The target is a DUF3850 domain-containing protein from Mycobacteriales, possibly just one domain of it.

Target sequence: MTQHDVKITDHYYSILWNGSKTCELRRDDRDYQIGDTIRFATPGARYYSMEFRVTHVLKNFTGLEPGYVVLSLEHPDAQYERDSRERLAKEVDRLGRSNAGLRDQITKLRKQIGGDR

Starting binder: GPSGKISYEEFSRAALRLAGLAVERFKKGDKDGTREALSLMKQISKRADLNNEDAKRMLERTQKFVDIREKKLQ

The two are predicted to dock like this:
């Protein structure tokens, strides 16, 4: 797993950041691999950006100029967002089981109190 | 801009620089410096001119970025 530092324009970085753009066309000069990370530098920035993870490398595809690749990129916060959704789903499921248990207890008590059914 | 708002370009540049600073400081264990960067991002977000779709998306992403990191710092 390799980290690549590459240049980008302010405009293209802003749309990668905001989620409108999810891929990058690059010269195949760095042996990009799935699982690698990319930090983008812009002309106006003093600091490296967040790390975008390479999820797919398209190369040697008909219609793609030889010597170029298309990198599919995952936003650095995507894993946190997936983990948060999974944690919430588990909590919803836990609450559902708890509610079912309480309903069963209420049904049992109503039968005992009512005594006629 | 016209009502004391900052342009999309100014907002975008500032938000992205502060995000990079926050990430760097967090990696170094500088929690107070991270909180400072996140606070500044919230301040500039209040001044963003939301006159186009890219500005709205940038604001939404910036707010999510701040929320995630504030939770990580708890």

All structures and outcomes below are computed predictions, and none has been tested in the lab.

## Trial 1: E24→M

E24, on the binder's first helix, rests against the target's Y47. Given E24→M, the binder is predicted to bind no differently, so the starting design remains the parent sequence. The methionine finds no lasting contact with the target. Since losing the Y47 contact has no apparent cost, it probably contributes little.

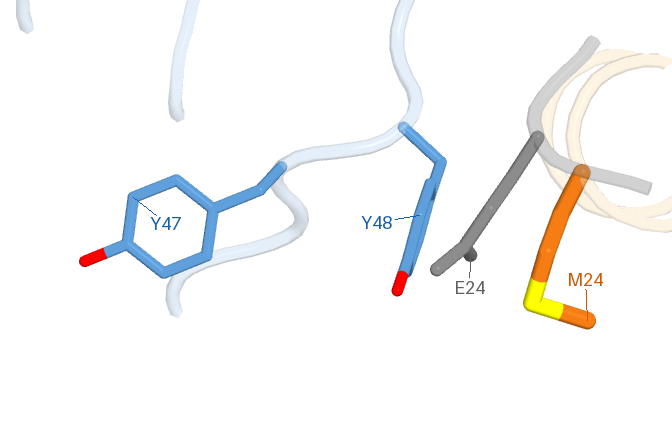
E24→M near the target's Y47 and Y48, with the old side chain in gray, the new one in orange and target residues in blue. In every panel, a dashed line is a polar contact in that particular model; the description keeps to bonds found in a majority of the models.

## Trial 2: K72→L

The binder's K72, on helix 3, lies against the target's Y80. The predicted effect of K72→L on binding is nil, and the lysine stays. Leucine packs against the same ring, which suggests that the lysine's hydrocarbon stretch makes this contact and that its charge is dispensable.

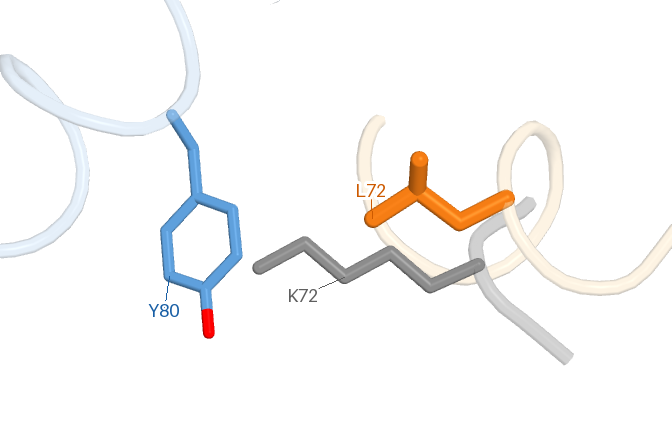
K72→L beside the target's Y80.

## Trial 3: R57→Y

R57, on binder helix 3, leans on the target's N18 and hydrogen bonds to its S20. For binding, R57→Y is predicted to be harmful, and it is dropped. Tyrosine touches both residues but loses the hydrogen bond, and a new salt bridge from binder R13 to target D10 does not make up the difference. A rigid ring may suit this small polar patch less well than a flexible arginine.

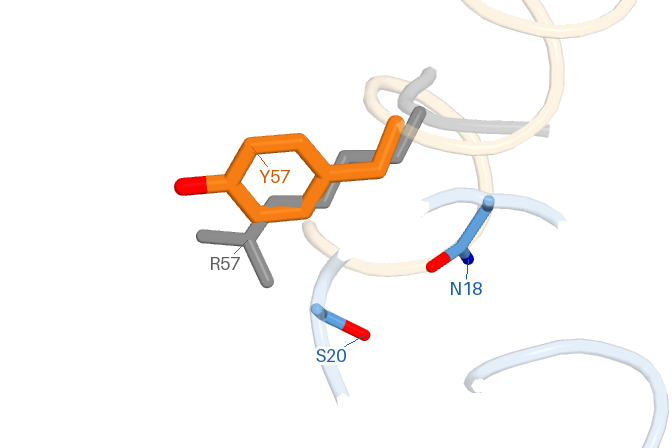
R57→Y with the target's N18 and S20.

## Trial 4: K27→Q

K27, on binder helix 1, only grazes the target's E51. With K27→Q, the parent sequence is expected to be matched as a binder, so it stands. Glutamine just brushes target S49, suggesting a peripheral position. Elsewhere, binder D54 gains hydrogen bonds to target N18 and S20, and binder M58 meets N18, all without a net gain.

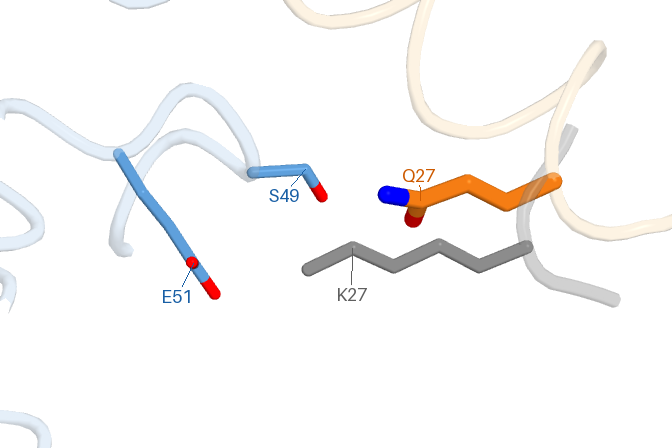
K27→Q near the target's S49 and E51.

## Trial 5: L21→I

L21, on binder helix 1, sits against Y47 in a target loop. The L21→I change is neutral for predicted binding and is not kept. Isoleucine reaches the same tyrosine, so this contact seems indifferent to where the hydrophobic side chain branches.

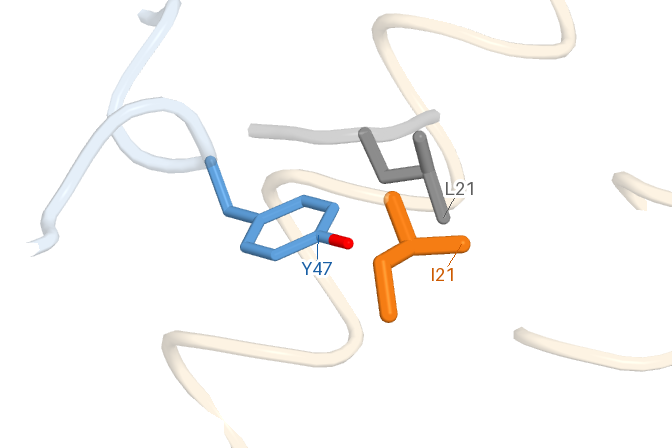
L21→I next to the target's Y47.

## Trial 6: R13→K

R13, on binder helix 1, makes only glancing contact with the target's D10. A binder carrying R13→K is expected to bind about as well as before, and the parent sequence is unchanged. Lysine keeps the charge but has no consistent partner on the target. The arginine was probably doing too little to be missed.

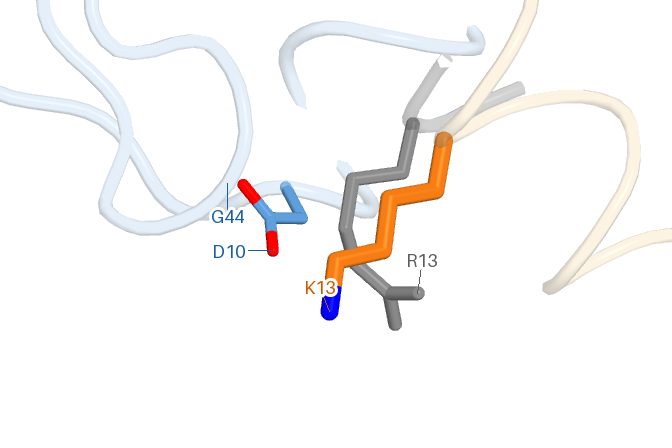
R13→K near the target's D10 and G44.

## Trial 7: R69→V

The binder's R69, on helix 3, forms a salt bridge with the target's D77. R69→V is computed to be unfavorable for binding, so the arginine stays. Short, uncharged valine holds no contact with the target, and the lost bridge is the likely cost. The extra contacts that binder D54 and M58 made in trial 4 reappear but do not compensate.

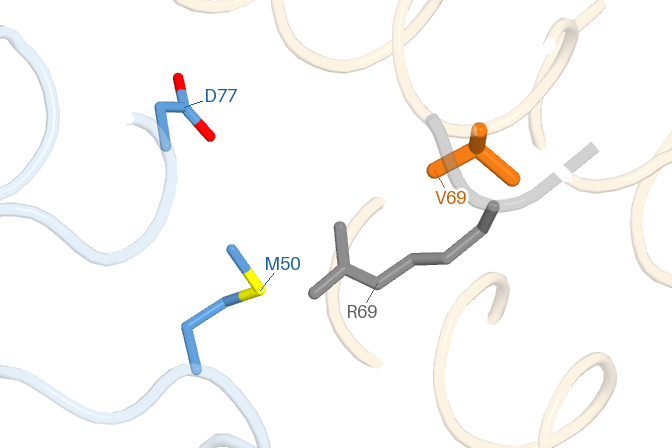
R69→V with the target's M50 and D77.

## Trial 8: R69→K

This mutation puts another positive residue in place of binder R69, the partner of target D77. For predicted binding, R69→K is harmful, and it is discarded. The variant has no reliably placed complex, so its contacts cannot be read. Charge alone is apparently not enough here, and arginine's longer reach and forked, hydrogen-bonding tip may be what the aspartate needs.

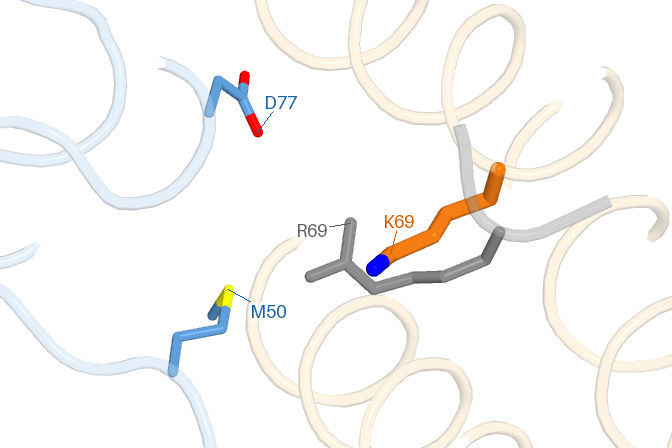
R69→K with the target's M50 and D77.

## Trial 9: D54→L

D54, on binder helix 3, sits at the fringe of the target's I15, N18 and S20, hardly touching them. With D54→L, the parent sequence is predicted to be outperformed, and this variant takes its place. Leucine packs against I15, and binder M58 settles against target N18. That M58 contact has appeared before without a benefit, so the likelier cause is replacing a charged group with a hydrophobic one next to the isoleucine.

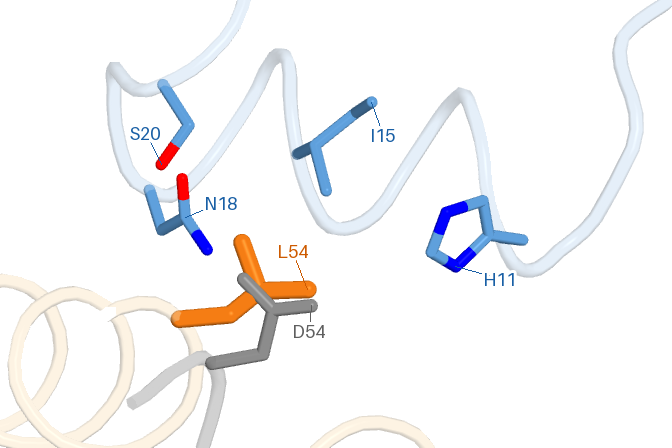
D54→L among the target's H11, I15, N18 and S20.

## Trial 10: R69→N

In the new parent sequence, binder R69 still pairs with target D77. The R69→N change badly hurts predicted binding and is rejected. Asparagine makes no stable contact with the target. Binder R61 bridges to D77 instead, K64 pairs with target E81 and A19 touches target W17, yet none of this rescues the design. As with valine and lysine, the result points to a need for arginine at this particular position.

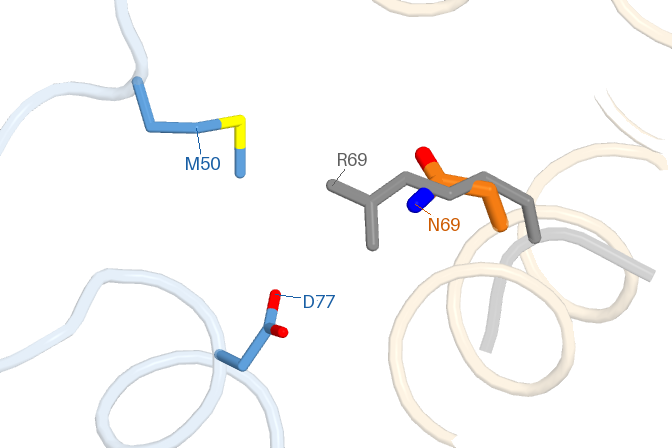
R69→N with the target's M50 and D77.

## Trial 11: F65→I

F65, on binder helix 3, packs against the target's W17 and M50. Given F65→I, the binder is expected to bind far worse, so phenylalanine is retained. No dependable binding pose emerges for the variant. Isoleucine is hydrophobic too, but smaller and branched near the backbone, and it probably cannot replace a broad, flat ring against the tryptophan and methionine.

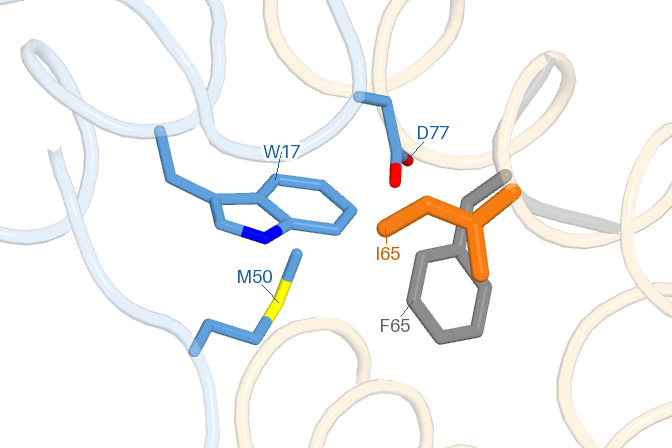
F65→I, with the variant laid onto the earlier design's pose, beside the target's W17, M50 and D77.

## Trial 12: R61→S

R61, on binder helix 3, lies along the target's W17, N18 and H75 and hydrogen bonds to the W17 backbone. The predicted effect of R61→S is unfavorable, and it is not adopted. Serine still touches W17 and N18 and bonds to the N18 backbone, but it no longer reaches H75.

Binder M58 and K72 also lose their contacts with target N18 and Y80, while binder A19 and K27 gain ones with target W17 and E51. Serine may be too short to fill the site, letting the helices shift.

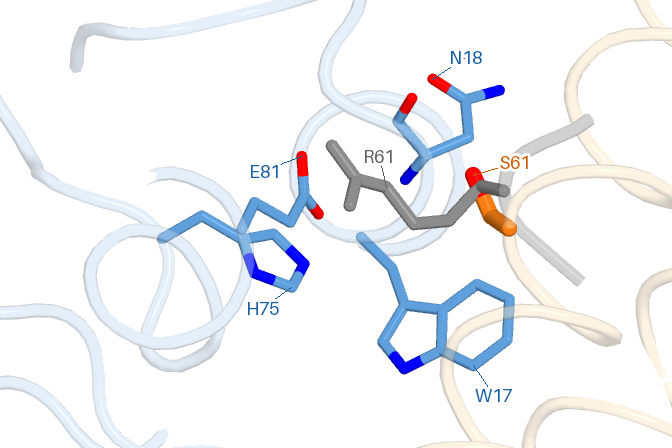
R61→S with the target's W17, N18, H75 and E81.

## Trial 13: L54→S

Binder L54, introduced in trial 9, rests on the target's I15. For binding, L54→S is expected to be detrimental, so the leucine stays. Serine loses I15 and only skims target N18. Leucine's advantage therefore seems to lie in its hydrophobic bulk, beyond simply removing the original aspartate's charge.

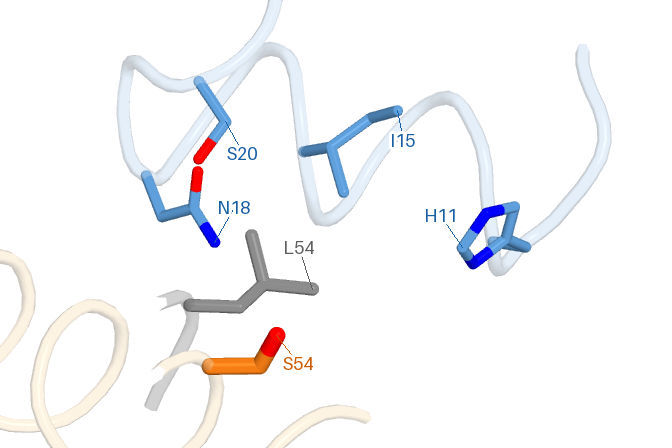
L54→S among the target's H11, I15, N18 and S20.

## Trial 14: R61→Q

This trial returns to binder R61, with its packing against target W17, N18 and H75 and its hydrogen bond to the W17 backbone. With R61→Q, the parent sequence is predicted to be surpassed, and the mutation is carried forward alongside D54→L.

Glutamine gives up the hydrogen bond but, unlike serine, keeps all the packing. The contacts alone do not explain the gain. One possibility is that a neutral, medium-length side chain fills the site without the cost of partly burying a charge.

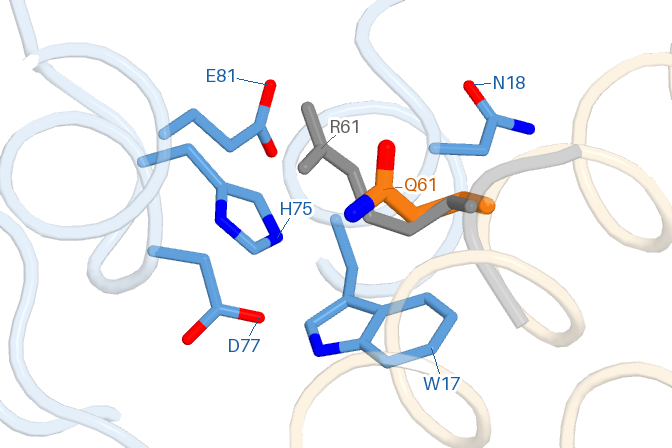
R61→Q with the target's W17, N18, H75, D77 and E81.

## Trial 15: G20→N

G20, on binder helix 1, has no side chain and no persistent contact with the target. The G20→N change helps predicted binding and joins D54→L and R61→Q in the parent sequence. Asparagine packs against target Y48 and hydrogen bonds to the backbone of S49, and binder E24 now bonds to S49 as well. Loops often leave backbone groups exposed, and the amide probably earns its place by pairing with one while filling an empty space.

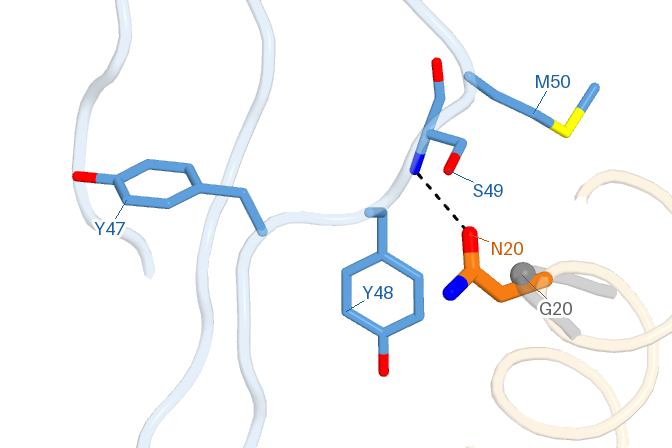
G20→N beside the target's Y47, Y48, S49 and M50.

## Trial 16: K64→R

K64, on binder helix 3, only just reaches the target's E81. Given K64→R, the binder is predicted to bind worse, so the lysine is kept. Arginine does pack against E81, but farther away binder Y8 loses its packing on target S14 and its hydrogen bond to N18, and binder L54 comes off I15. The larger side chain may tilt the binder, trading those contacts for a less useful one.

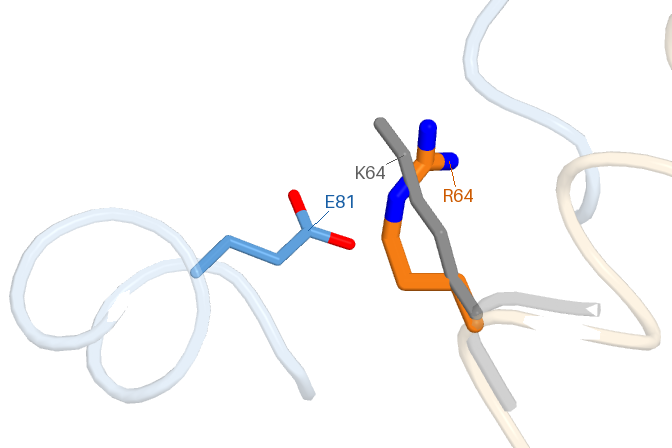
K64→R next to the target's E81.

## Trial 17: L54→N

Here the mutation again falls on binder L54, which packs against the target's I15. L54→N is modelled as unfavorable for binding and is not kept. Asparagine merely brushes target I15, N18 and S20, much as the original aspartate did, and binder Y8 loses its packing on S14 and its bond to N18. Asparagine is close to leucine in shape, so its polarity is the likely problem.

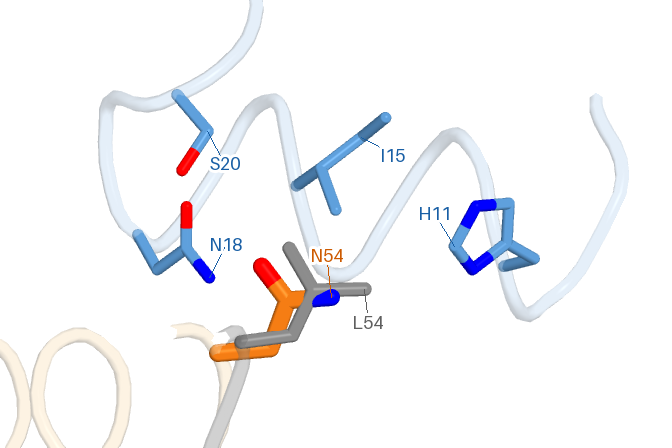
L54→N among the target's H11, I15, N18 and S20.

## The final design

The best design overall carries G20→N/D54→L/R61→Q. It is predicted to bind far better than the starting binder, with a confidently modelled interface.

Final binder: GPSGKISYEEFSRAALRLANLAVERFKKGDKDGTREALSLMKQISKRADLNNELAKRMLEQTQKFVDIREKKLQ

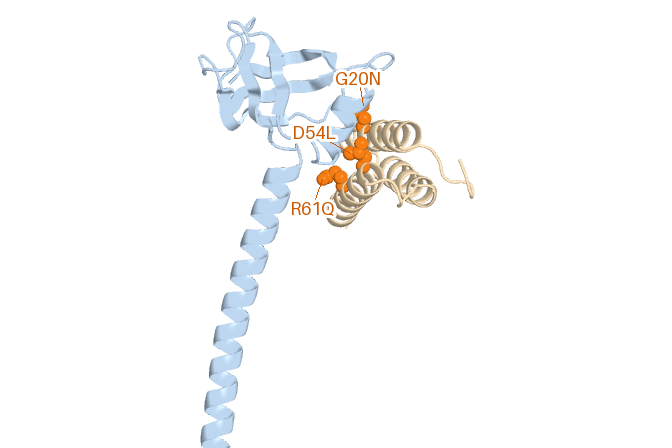
The whole final complex, with the target in pale blue, the binder in pale orange and the side chains that differ from the start as orange spheres.

## What this target wants from a binder

The modelled interface centers on the target's W17 and N18, with binder L16, A19, M58, Q61 and F65 gathered around the tryptophan. Binder Y8 hydrogen bonds to target S14 and N18, and I68 lies against target D77 and Y80. Of these binder positions, only 61 and 65 were varied.

On binder helix 3, the predictions favor an aromatic ring at 65 against target W17 and M50, arginine at 69 for D77, and a hydrophobic residue such as leucine at 54 for I15. Position 61 does best with glutamine, which is neutral and long enough to reach target H75. On helix 1, they favor asparagine at 20, bonded to the backbone of the target's loop at S49.

The predictions argue against isoleucine at binder position 65, valine, asparagine or even lysine at 69, small polar residues at 54, serine at 61, tyrosine at 57 and arginine at 64. Positions 13, 21, 24, 27 and 72 each tolerate the one substitution tried, though E24 was tested before it gained its bond to target S49.